A glutamate projected from the start of a short helix on the target, a bacterial protein-tyrosine-phosphatase, with a proline on one side and a tyrosine on the other. An antibody Fv was modeled against this site. All structures were computed rather than measured, so every verdict on binding is a prediction.

Target sequence: MKSFLFVCLGNICRSPTAEAVFKFQAKQAGYDFKVSSAGTGAWHEGEPPDERSIKAGMKRGYDFQGQISRKISQKDFLEYDYILAMDKSNYQDLIMMCPEYLVPKISLFLNFSTGSRLDEVPDPYYGGKDGFNDVLDLIEQASEGLILSLN

Starting Fv: VH: EVQLQQSGPGLVKPSQTLSLTCAISGDSITSSPSILNWIRQSPSRGLEWLGRTFIGPVQGNDYAVSVKSRITINPDTSKNQFSLQLNSVTPEDTAVYYCARLTFIQGIGEPLTVREVWGQGTMVTVSS VL: QAVVTQPASVSGSPGQSITISCTGTSSDDGIIEFISWYQQHPGKAPKLIIYEVSKRPSGISYRFSGSKSGNTASLTISGLQAEDEANYYCSSDGGGMSFGGGTKVTVL

Modelled complex:
């Protein structure tokens, strides 16, 4: 059983959305994966996902139930086969913490996208409503590409 | 066969900058994601990791706390090399210095494995 | 201060198995999960022989094996040979590398 960890800064906007979208799409493709998310920072630990992310995702049928923000730990590098960074800052933070022999587990999530020229999921936290839908579009596309790459 | 060849002075005066170069042959520094390390060894300190730089989608440096204020590691992809600069040296920096390159190898349908190659070592004495 | 400790020396006769320990200096469970082992002959650079506790890089003899139990990782050399006489170092990597003090292996 393959395992996937989605990582952003706070684990309240981008990575919870990636977790929800990927769980849904993987299930639709007939997979039963271990899927979670985490943040490189800790100041939202214990909080649910941002309500704006939840609202945008639920409108498209995604389930965020039970998600609670947490900071990534050293055990996560052992426990997960794929560690998917939302942006280059997340990627850089991860390689700084990661034991060097496990660094290949870390990828930029949008590298799996087949149609996007962007390589980073923008942080919608300080933006308007359209930012959350734009993030969701990018996440859906990259999640689709990731699932296709598993065949 | 991938090899690392070190070069640089064997004698450096106190307060000066120690500069060493590690040249990679048999492979390109950018052909695959890799991690480039500098390590030193002395009778009193044993093996001591100094720092590393990451070659991949995002570059970054990670330096040992003990030398963080004085160290710089730089890749030079055009020369297929990477370097160490250690500022403000003292006799306690006397050691054999090694470079090392870690690369990740995965053939189609095969599990990931690693290859790690070390340079031959450079004895550096810090003395007036 | 060393993150891991090793015995100063271990000896064995040709054909025997020997084991070198590498013990975390704190009870942090994560340290032992990231142990590597290096072999160094006199005048030579260290060579990676085990990474991630028990994995061998390409070209490393199956005579070298790694394991862990509790807060201790172990390197086992089976079928001891004269060329195995060297210094052996463990290292841990928790976002920066730390080497143990080394163990001299003597083949009797």
């Amino acid at each position: 059983m393959k395992s996937f960890l989605f990582v952003c800064l706070g684990n309240i906007c981008r990575s919870p959305t990636a977790e929800a979208v990927f769980k849904f799409q993987a299930k639709q493709a007939g997979y039963d994966f271990k899927v979670s998310s985490a943040g490189t920072g800790a100041w939202h630990e214990g909080e649910p996902p941002d309500e704006r992310s939840i609202k945008a995702g639920m409108k498209r049928g995604y389930d965020f139930q039970g998600q609670i923000s947490r900071k990534i730990s050293q055990k996560d590098f052992l426990e997960y086969d794929y560690i998917l960074a939302m942006d280059k800052s997340n990627y850089q933070d991860l390689i700084m913490m990661c034991p060097e022999y496990l660094v290949p587990k870390i990828s930029l999530f949008l590298n799996f996208s087949t149609g996007s020229r962007l390589d980073e999921v923008p942080d919608p936290y300080y933006g308007g409503k359209d930012g959350f839908n734009d993030v969701l579009d990018l996440i859906e596309q990259a999640s689709e590409g990731l699932i296709l790459s598993l065949n | 066969e991938v090899q690392l060849q070190q070069s640089g002075p064997g004698l450096v005066k106190p307060s000066q900058t120690l500069s060493l170069t590690c040249a990679i042959s048999g492979d390109s520094i950018t052909s695959s994601p890799s991690i480039l390390n500098w390590i030193r060894q002395s009778p009193s300190r044993g093996l001591e990791w100094l720092g590393r730089t990451f070659i991949g989608p995002v570059q970054g440096n990670d330096y040992a706390v003990s030398v963080k204020s004085r160290i710089t590691i730089n890749p030079d992809t055009s020369k297929n090399q990477f370097s160490l600069q250690l500022n403000s040296v003292t006799p306690e920096d006397t050691a054999v210095y090694y470079c090392a390159r870690l690369t990740f190898i995965q053939g189609i349908g095969e599990p990931l494995t690693v290859r790690e190659v070390w340079g031959q070592g450079t004895m550096v004495t810090v003395s007036s | 201060q060393a993150v891991v400790t090793q015995p100063a020396s271990v000896s064995g006769s040709p054909g025997q198995s020997i084991t070198i320990s590498c013990t975390g200096t704190s009870s942090d469970d994560g340290i032992i999960e990231f142990i590597s082992w290096y072999q160094q002959h006199p005048g030579k650079a260290p060579k990676l022989i085990i990474y991630e506790v028990s994995k061998r890089p390409s070209g490393i003899s199956y005579r070298f094996s790694g394991s862990k139990s509790g807060n201790t990782a172990s390197l086992t050399i089976s079928g001891l040979q004269a060329e195995d006489e060297a210094n052996y170092y463990c290292s841990s990597d928790g976002g920066g590398m730390s080497f143990g003090g080394g163990t001299k292996v003597t083949v009797l």

Binder residues carry the prefix H: (heavy chain) or L: (light chain) and are numbered sequentially along each chain. Target residues, such as that glutamate, E100, have no prefix. Each step was compared with the parent sequence, the best design up to that point.

## Step 1: H:F104

The first substitution was F to Y at position H:104 in CDR-H3, where phenylalanine lay against Y101 and P104. Upon this change, the complex was predicted to form far less readily. Tyrosine hydrogen-bonded to the E100 backbone but lost Y101, while L:F34 lost Q74. Accommodating the hydroxyl may have displaced a well-seated ring.

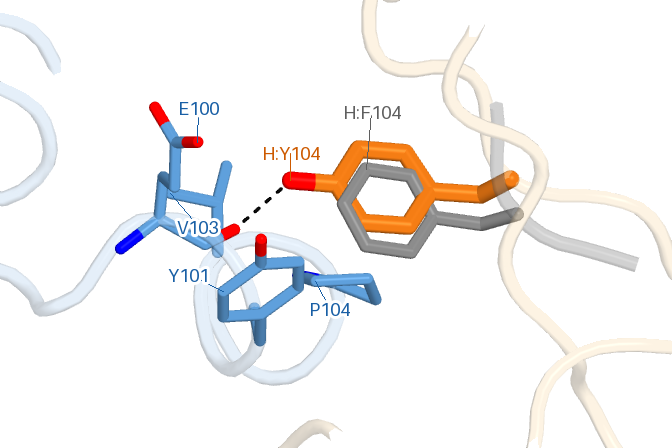
F to Y at position H:104 near E100, Y101 and P104, with the old side chain gray, the new one orange and target residues blue. Dashes in these pictures mark polar contacts in a single prediction; the text follows the consensus of the predictions, so the two can differ.

## Step 2: H:V58

V to Q at position H:58 replaced a CDR-H2 valine resting on K88 and Y91. The variant was expected to bind less avidly than the parent sequence. Glutamine met the same partners, so the contacts did not explain the loss, although a polar amide may have suited this surface less well.

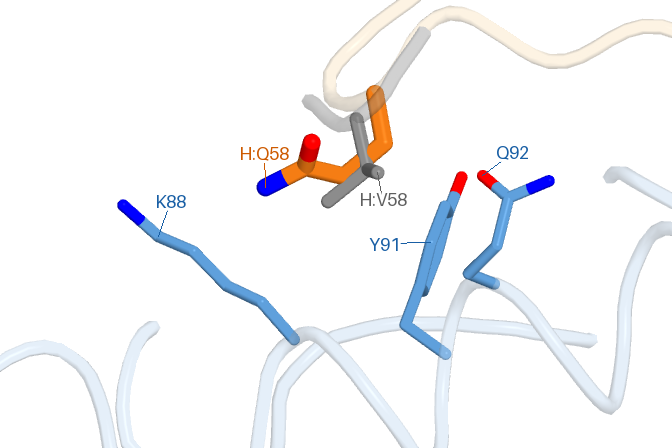
V to Q at position H:58, with K88, Y91 and Q92.

## Step 3: L:G30

G to V at position L:30 altered a CDR-L1 glycine that had no consistent contact with the target. The substitution was predicted to strengthen binding and was carried forward. Valine reached Q74 and K75, probably covering the nonpolar stems of their side chains.

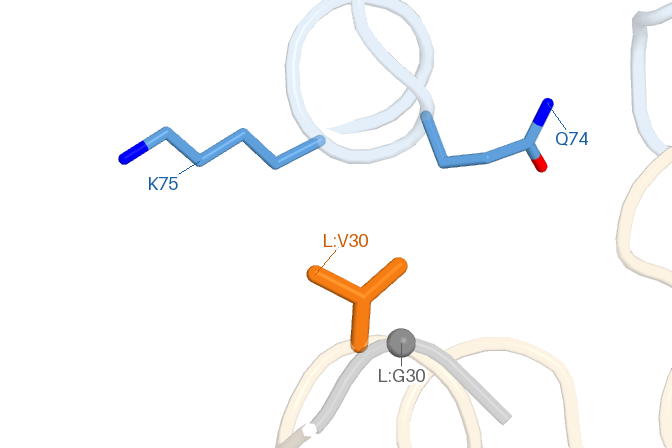
G to V at position L:30, with Q74 and K75.

## Step 4: H:F104, L:F34 and L:Y51

This step combined F to H at position H:104, F to P at position L:34 and Y to W at position L:51. H:F104 had touched Y101 and P104, and the framework residue L:Y51 had touched Y101. In CDR-L1, L:F34 had covered Q74, L78, P99 and L102. The binder bearing these substitutions was predicted to underperform the parent sequence by a wide margin. It could not be placed reliably on the target, so its contacts were unknown and no single change could be blamed.

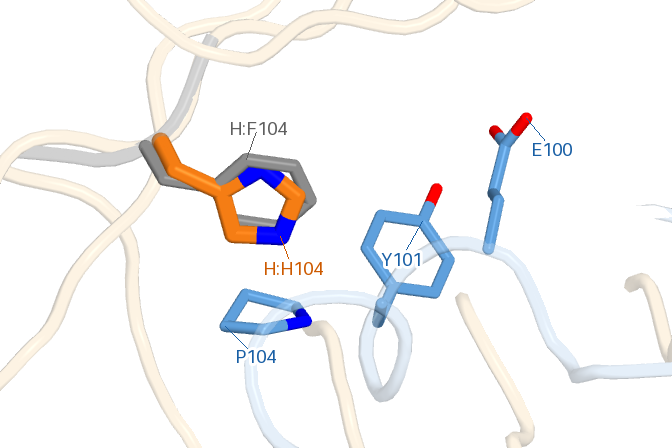
F to H at position H:104, with the variant overlaid on the earlier design's pose beside E100, Y101 and P104.

## Step 5: H:E116

E to R at position H:116 reversed a negative charge in CDR-H3 that lay close to E100. Carrying arginine, the modeled complex appeared more stable, and the variant became the parent sequence. H:R116 formed a salt bridge with E100 and a hydrogen bond to Y101. Turning repulsion into attraction was the likely benefit.

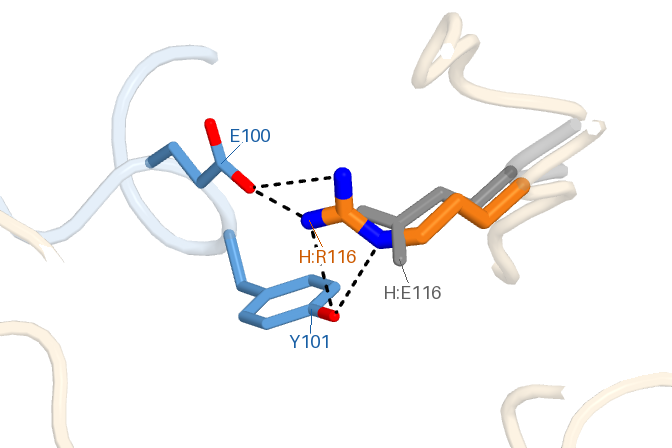
E to R at position H:116, with E100 and Y101.

## Step 6: H:R52, H:V114 and H:R116

R to P at position H:52 in CDR-H2 accompanied V to I at position H:114 and R to L at position H:116 in CDR-H3. Both arginines had paired with E100, while H:R116 and H:V114 had contacted Y101. Upon these substitutions, the complex was predicted to form less readily. Isoleucine stayed against Y101, but leucine only grazed it. A new hydrogen bond from H:W49 to E100 apparently could not make up for the missing salt bridges.

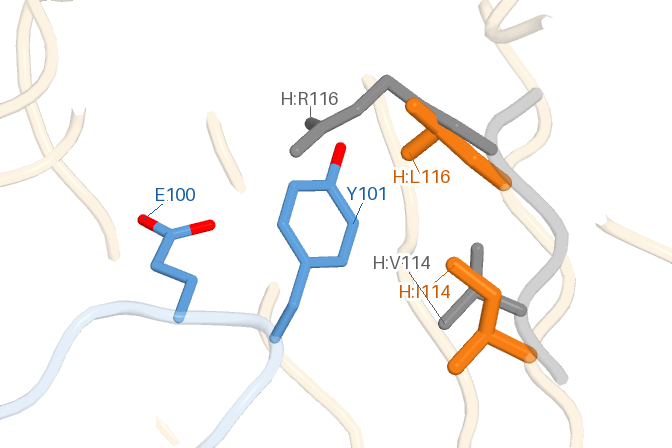
R to L at position H:116 and V to I at position H:114, with E100 and Y101.

## Step 7: H:R52

R to P at position H:52 was next made alone, again replacing a salt-bridge partner of E100. The variant was expected to bind less avidly than the parent sequence. Proline scarcely reached E100. The lost positive charge probably mattered, though proline may also have strained the backbone.

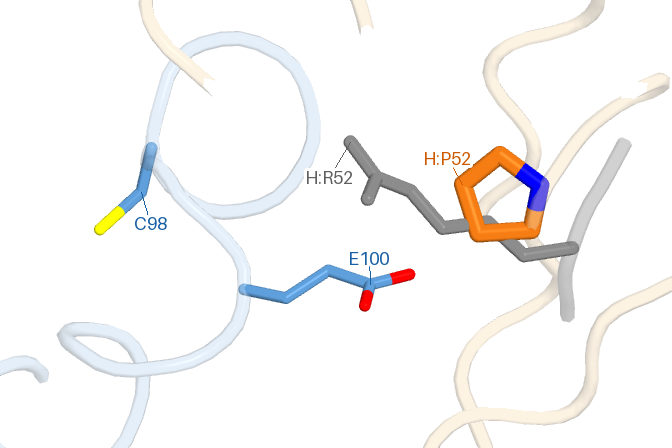
R to P at position H:52, with C98 and E100.

## Step 8: H:L102, H:F104 and L:G95

The substitutions were L to T at position H:102, F to N at position H:104 and G to H at position L:95. The two CDR-H3 residues had together covered E100, Y101 and P104, while the CDR-L3 glycine had brushed Q74 and M96 through C98. The combination was predicted to weaken binding greatly. Threonine hydrogen-bonded to E100, asparagine kept P104, and histidine found no lasting partner. Y101 lost its packing against H:102 and H:104 and its hydrogen bonds to H:R116 and L:Y38, a plausible cause of the decline.

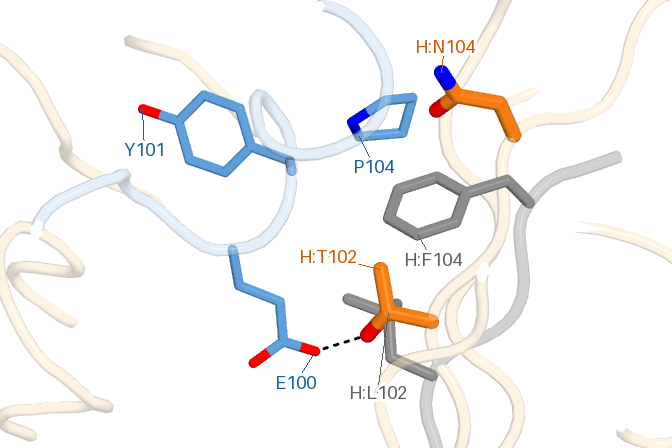
F to N at position H:104 and L to T at position H:102, with E100, Y101 and P104.

## Step 9: H:F54

F to W at position H:54 enlarged a CDR-H2 ring that sat on I95. The binder bearing tryptophan was predicted to perform like the parent sequence, which was retained. The new ring also reached M96, and H:R52 gained hydrogen bonds to the target backbone. However, H:L102 and H:R116 lost interactions with Y101, perhaps canceling those gains.

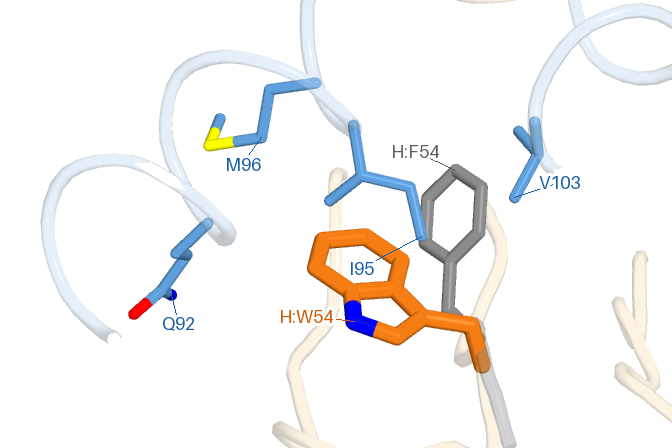
F to W at position H:54, with Q92, I95, M96 and V103.

## Step 10: H:P33, H:I35 and H:G60

P to I at position H:33 and I to F at position H:35, both in CDR-H1, joined G to A at position H:60 in CDR-H2. H:I35 had contacted E100 and V103, H:G60 had skimmed Q92, and H:P33 had lacked a regular partner. Carrying all three, the modeled complex appeared more stable, and they were kept. H:F35 added I95 to the earlier contacts, H:A60 also met I95, and H:I33 grazed V103. Nearby, H:F54 gained Y91 and V103. Fuller coverage of this hydrophobic patch probably helped, although no substitution could be credited alone.

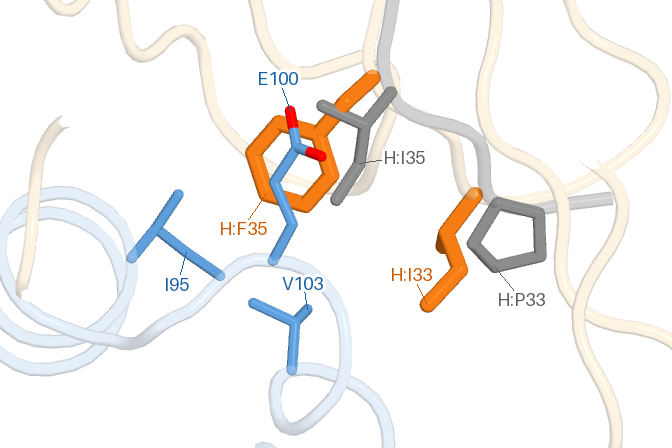
I to F at position H:35 and P to I at position H:33, with I95, E100 and V103.

## Step 11: H:F35

F to M at position H:35 replaced the ring that spanned I95, E100 and V103. Upon this substitution, the complex was predicted to form about as readily, and phenylalanine stayed. Methionine retained only E100, suggesting that the ring's wider contacts were not essential.

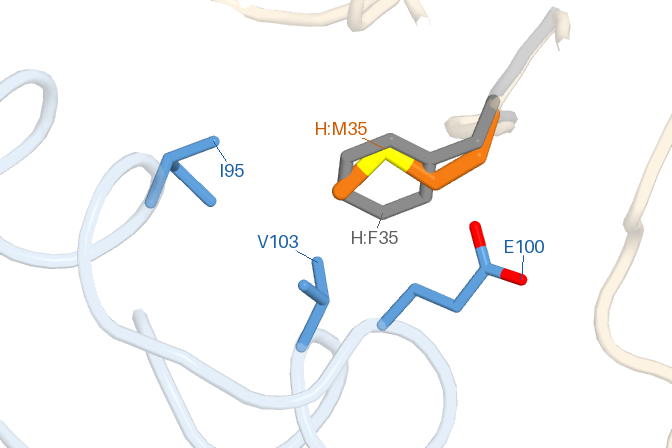
F to M at position H:35, with I95, E100 and V103.

## Step 12: H:R52, H:N61 and L:S36

R to G at position H:52 came with N to D at position H:61 in CDR-H2 and S to R at position L:36 in CDR-L1. H:R52 had paired with E100, whereas H:N61 and L:S36 had lightly touched M96 and Y101, respectively. The variant was expected to bind far less avidly than the parent sequence. Glycine lost E100, and aspartate still only brushed M96. L:R36 formed its own salt bridge with E100 and lay against Y101, but L:Y38 lost its hydrogen bond to Y101. In this combination, an arginine supplied from elsewhere apparently could not replace H:R52.

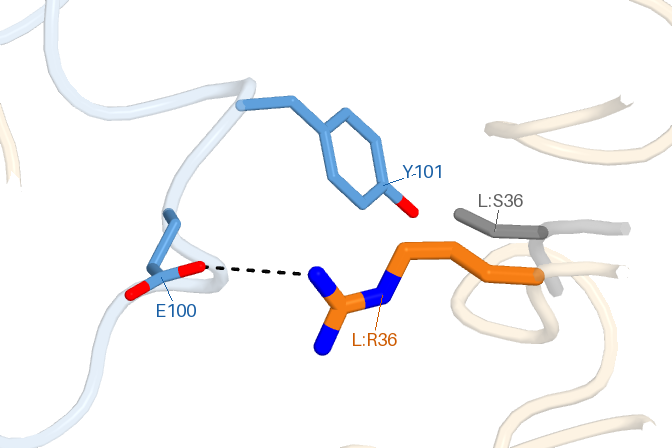
S to R at position L:36, with E100 and Y101.

## Step 13: L:E33

E to M at position L:33 changed a CDR-L1 residue that leaned on L78. The substitution was predicted to leave binding essentially unchanged and was not adopted. Methionine touched both K75 and L78, and L:D29 formed a salt bridge with K75. These additions may have been too exposed to water to contribute much.

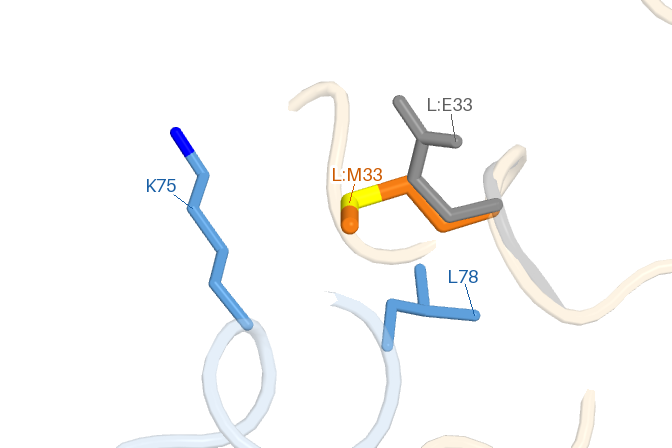
E to M at position L:33, with K75 and L78.

## Step 14: H:L112, H:V114 and L:G94

This step made L to V at position H:112, V to Q at position H:114 and G to I at position L:94. In CDR-H3, H:L112 had contacted P104 and H:V114 had contacted Y101, while the CDR-L3 glycine had skimmed Q74 and M97. The resulting binder was predicted to perform like the parent sequence, which remained in place. Valine kept P104 and isoleucine settled against Q74, but glutamine barely reached Y101, which also lost interactions with H:L102 and H:R116. Gains elsewhere, including L:D93 against Y101, may have compensated.

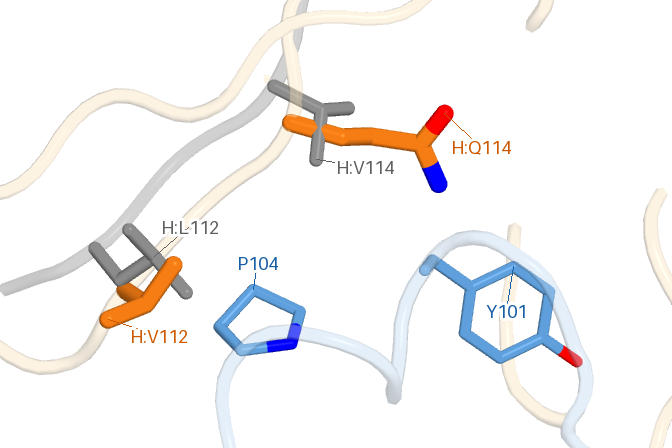
L to V at position H:112 and V to Q at position H:114, with Y101 and P104.

## Step 15: L:F34

F to S at position L:34 exchanged the ring covering Q74, L78, P99 and L102 for a small polar group. Carrying serine, the modeled complex appeared about as stable, and the parent sequence was kept. Serine touched only P99, but a new backbone hydrogen bond between L:G95 and M97 possibly offset the lost packing.

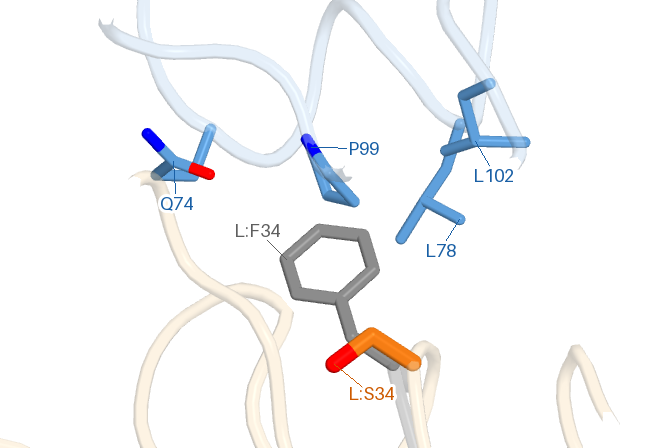
F to S at position L:34, with Q74, L78, P99 and L102.

## Step 16: H:G109

G to K at position H:109 changed a CDR-H3 residue with no persistent target contact. Upon this substitution, the complex was predicted to form about as readily, and glycine was retained. Lysine also found no partner, which probably explained the lack of effect.

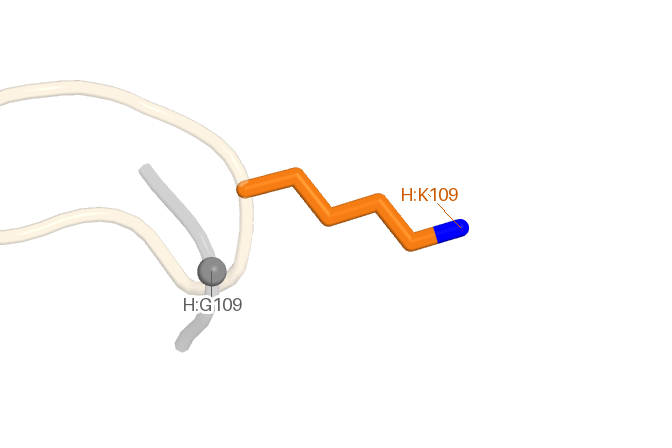
G to K at position H:109, with no target residue near enough to be drawn.

## The resulting design

The best design combined the substitutions of steps 3, 5 and 10, giving L:V30, H:R116, H:I33, H:F35 and H:A60. It was predicted to bind far better than the starting Fv, and its interface was modeled with confidence.

Final Fv: VH: EVQLQQSGPGLVKPSQTLSLTCAISGDSITSSISFLNWIRQSPSRGLEWLGRTFIGPVQANDYAVSVKSRITINPDTSKNQFSLQLNSVTPEDTAVYYCARLTFIQGIGEPLTVRRVWGQGTMVTVSS VL: QAVVTQPASVSGSPGQSITISCTGTSSDDVIIEFISWYQQHPGKAPKLIIYEVSKRPSGISYRFSGSKSGNTASLTISGLQAEDEANYYCSSDGGGMSFGGGTKVTVL

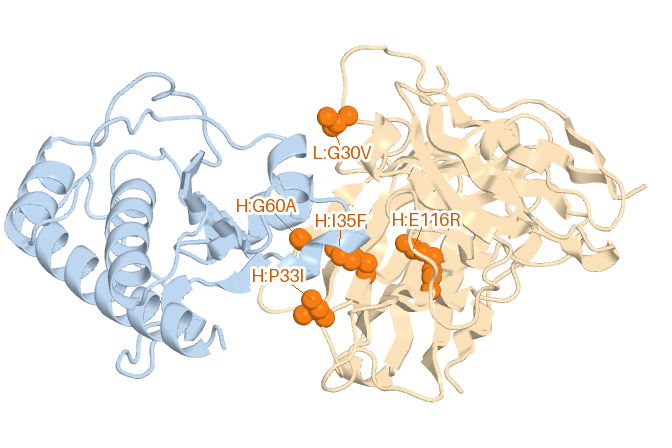
The whole final complex, with the target pale blue, the binder pale orange and side chains that differ from the start shown as orange spheres.

The predictions favored positive charge around E100, supplied by arginines at H:52 and H:116. Around Y101 and P104, they favored nonpolar CDR-H3 packing, particularly phenylalanine at H:104, accompanied by a hydrogen bond from L:Y38 to Y101. They also favored valine at L:30 against Q74 and K75, valine over glutamine at H:58, and hydrophobic coverage of I95 and V103 by H:33, H:35 and H:60 as a group. Methionine at H:35 or L:33, tryptophan at H:54 and serine at L:34 were tolerated without predicted gain, so extra contacts alone were a poor guide. The features to avoid, according to the models, were a negative charge at H:116, loss of the arginine at H:52, and more polar side chains at H:104.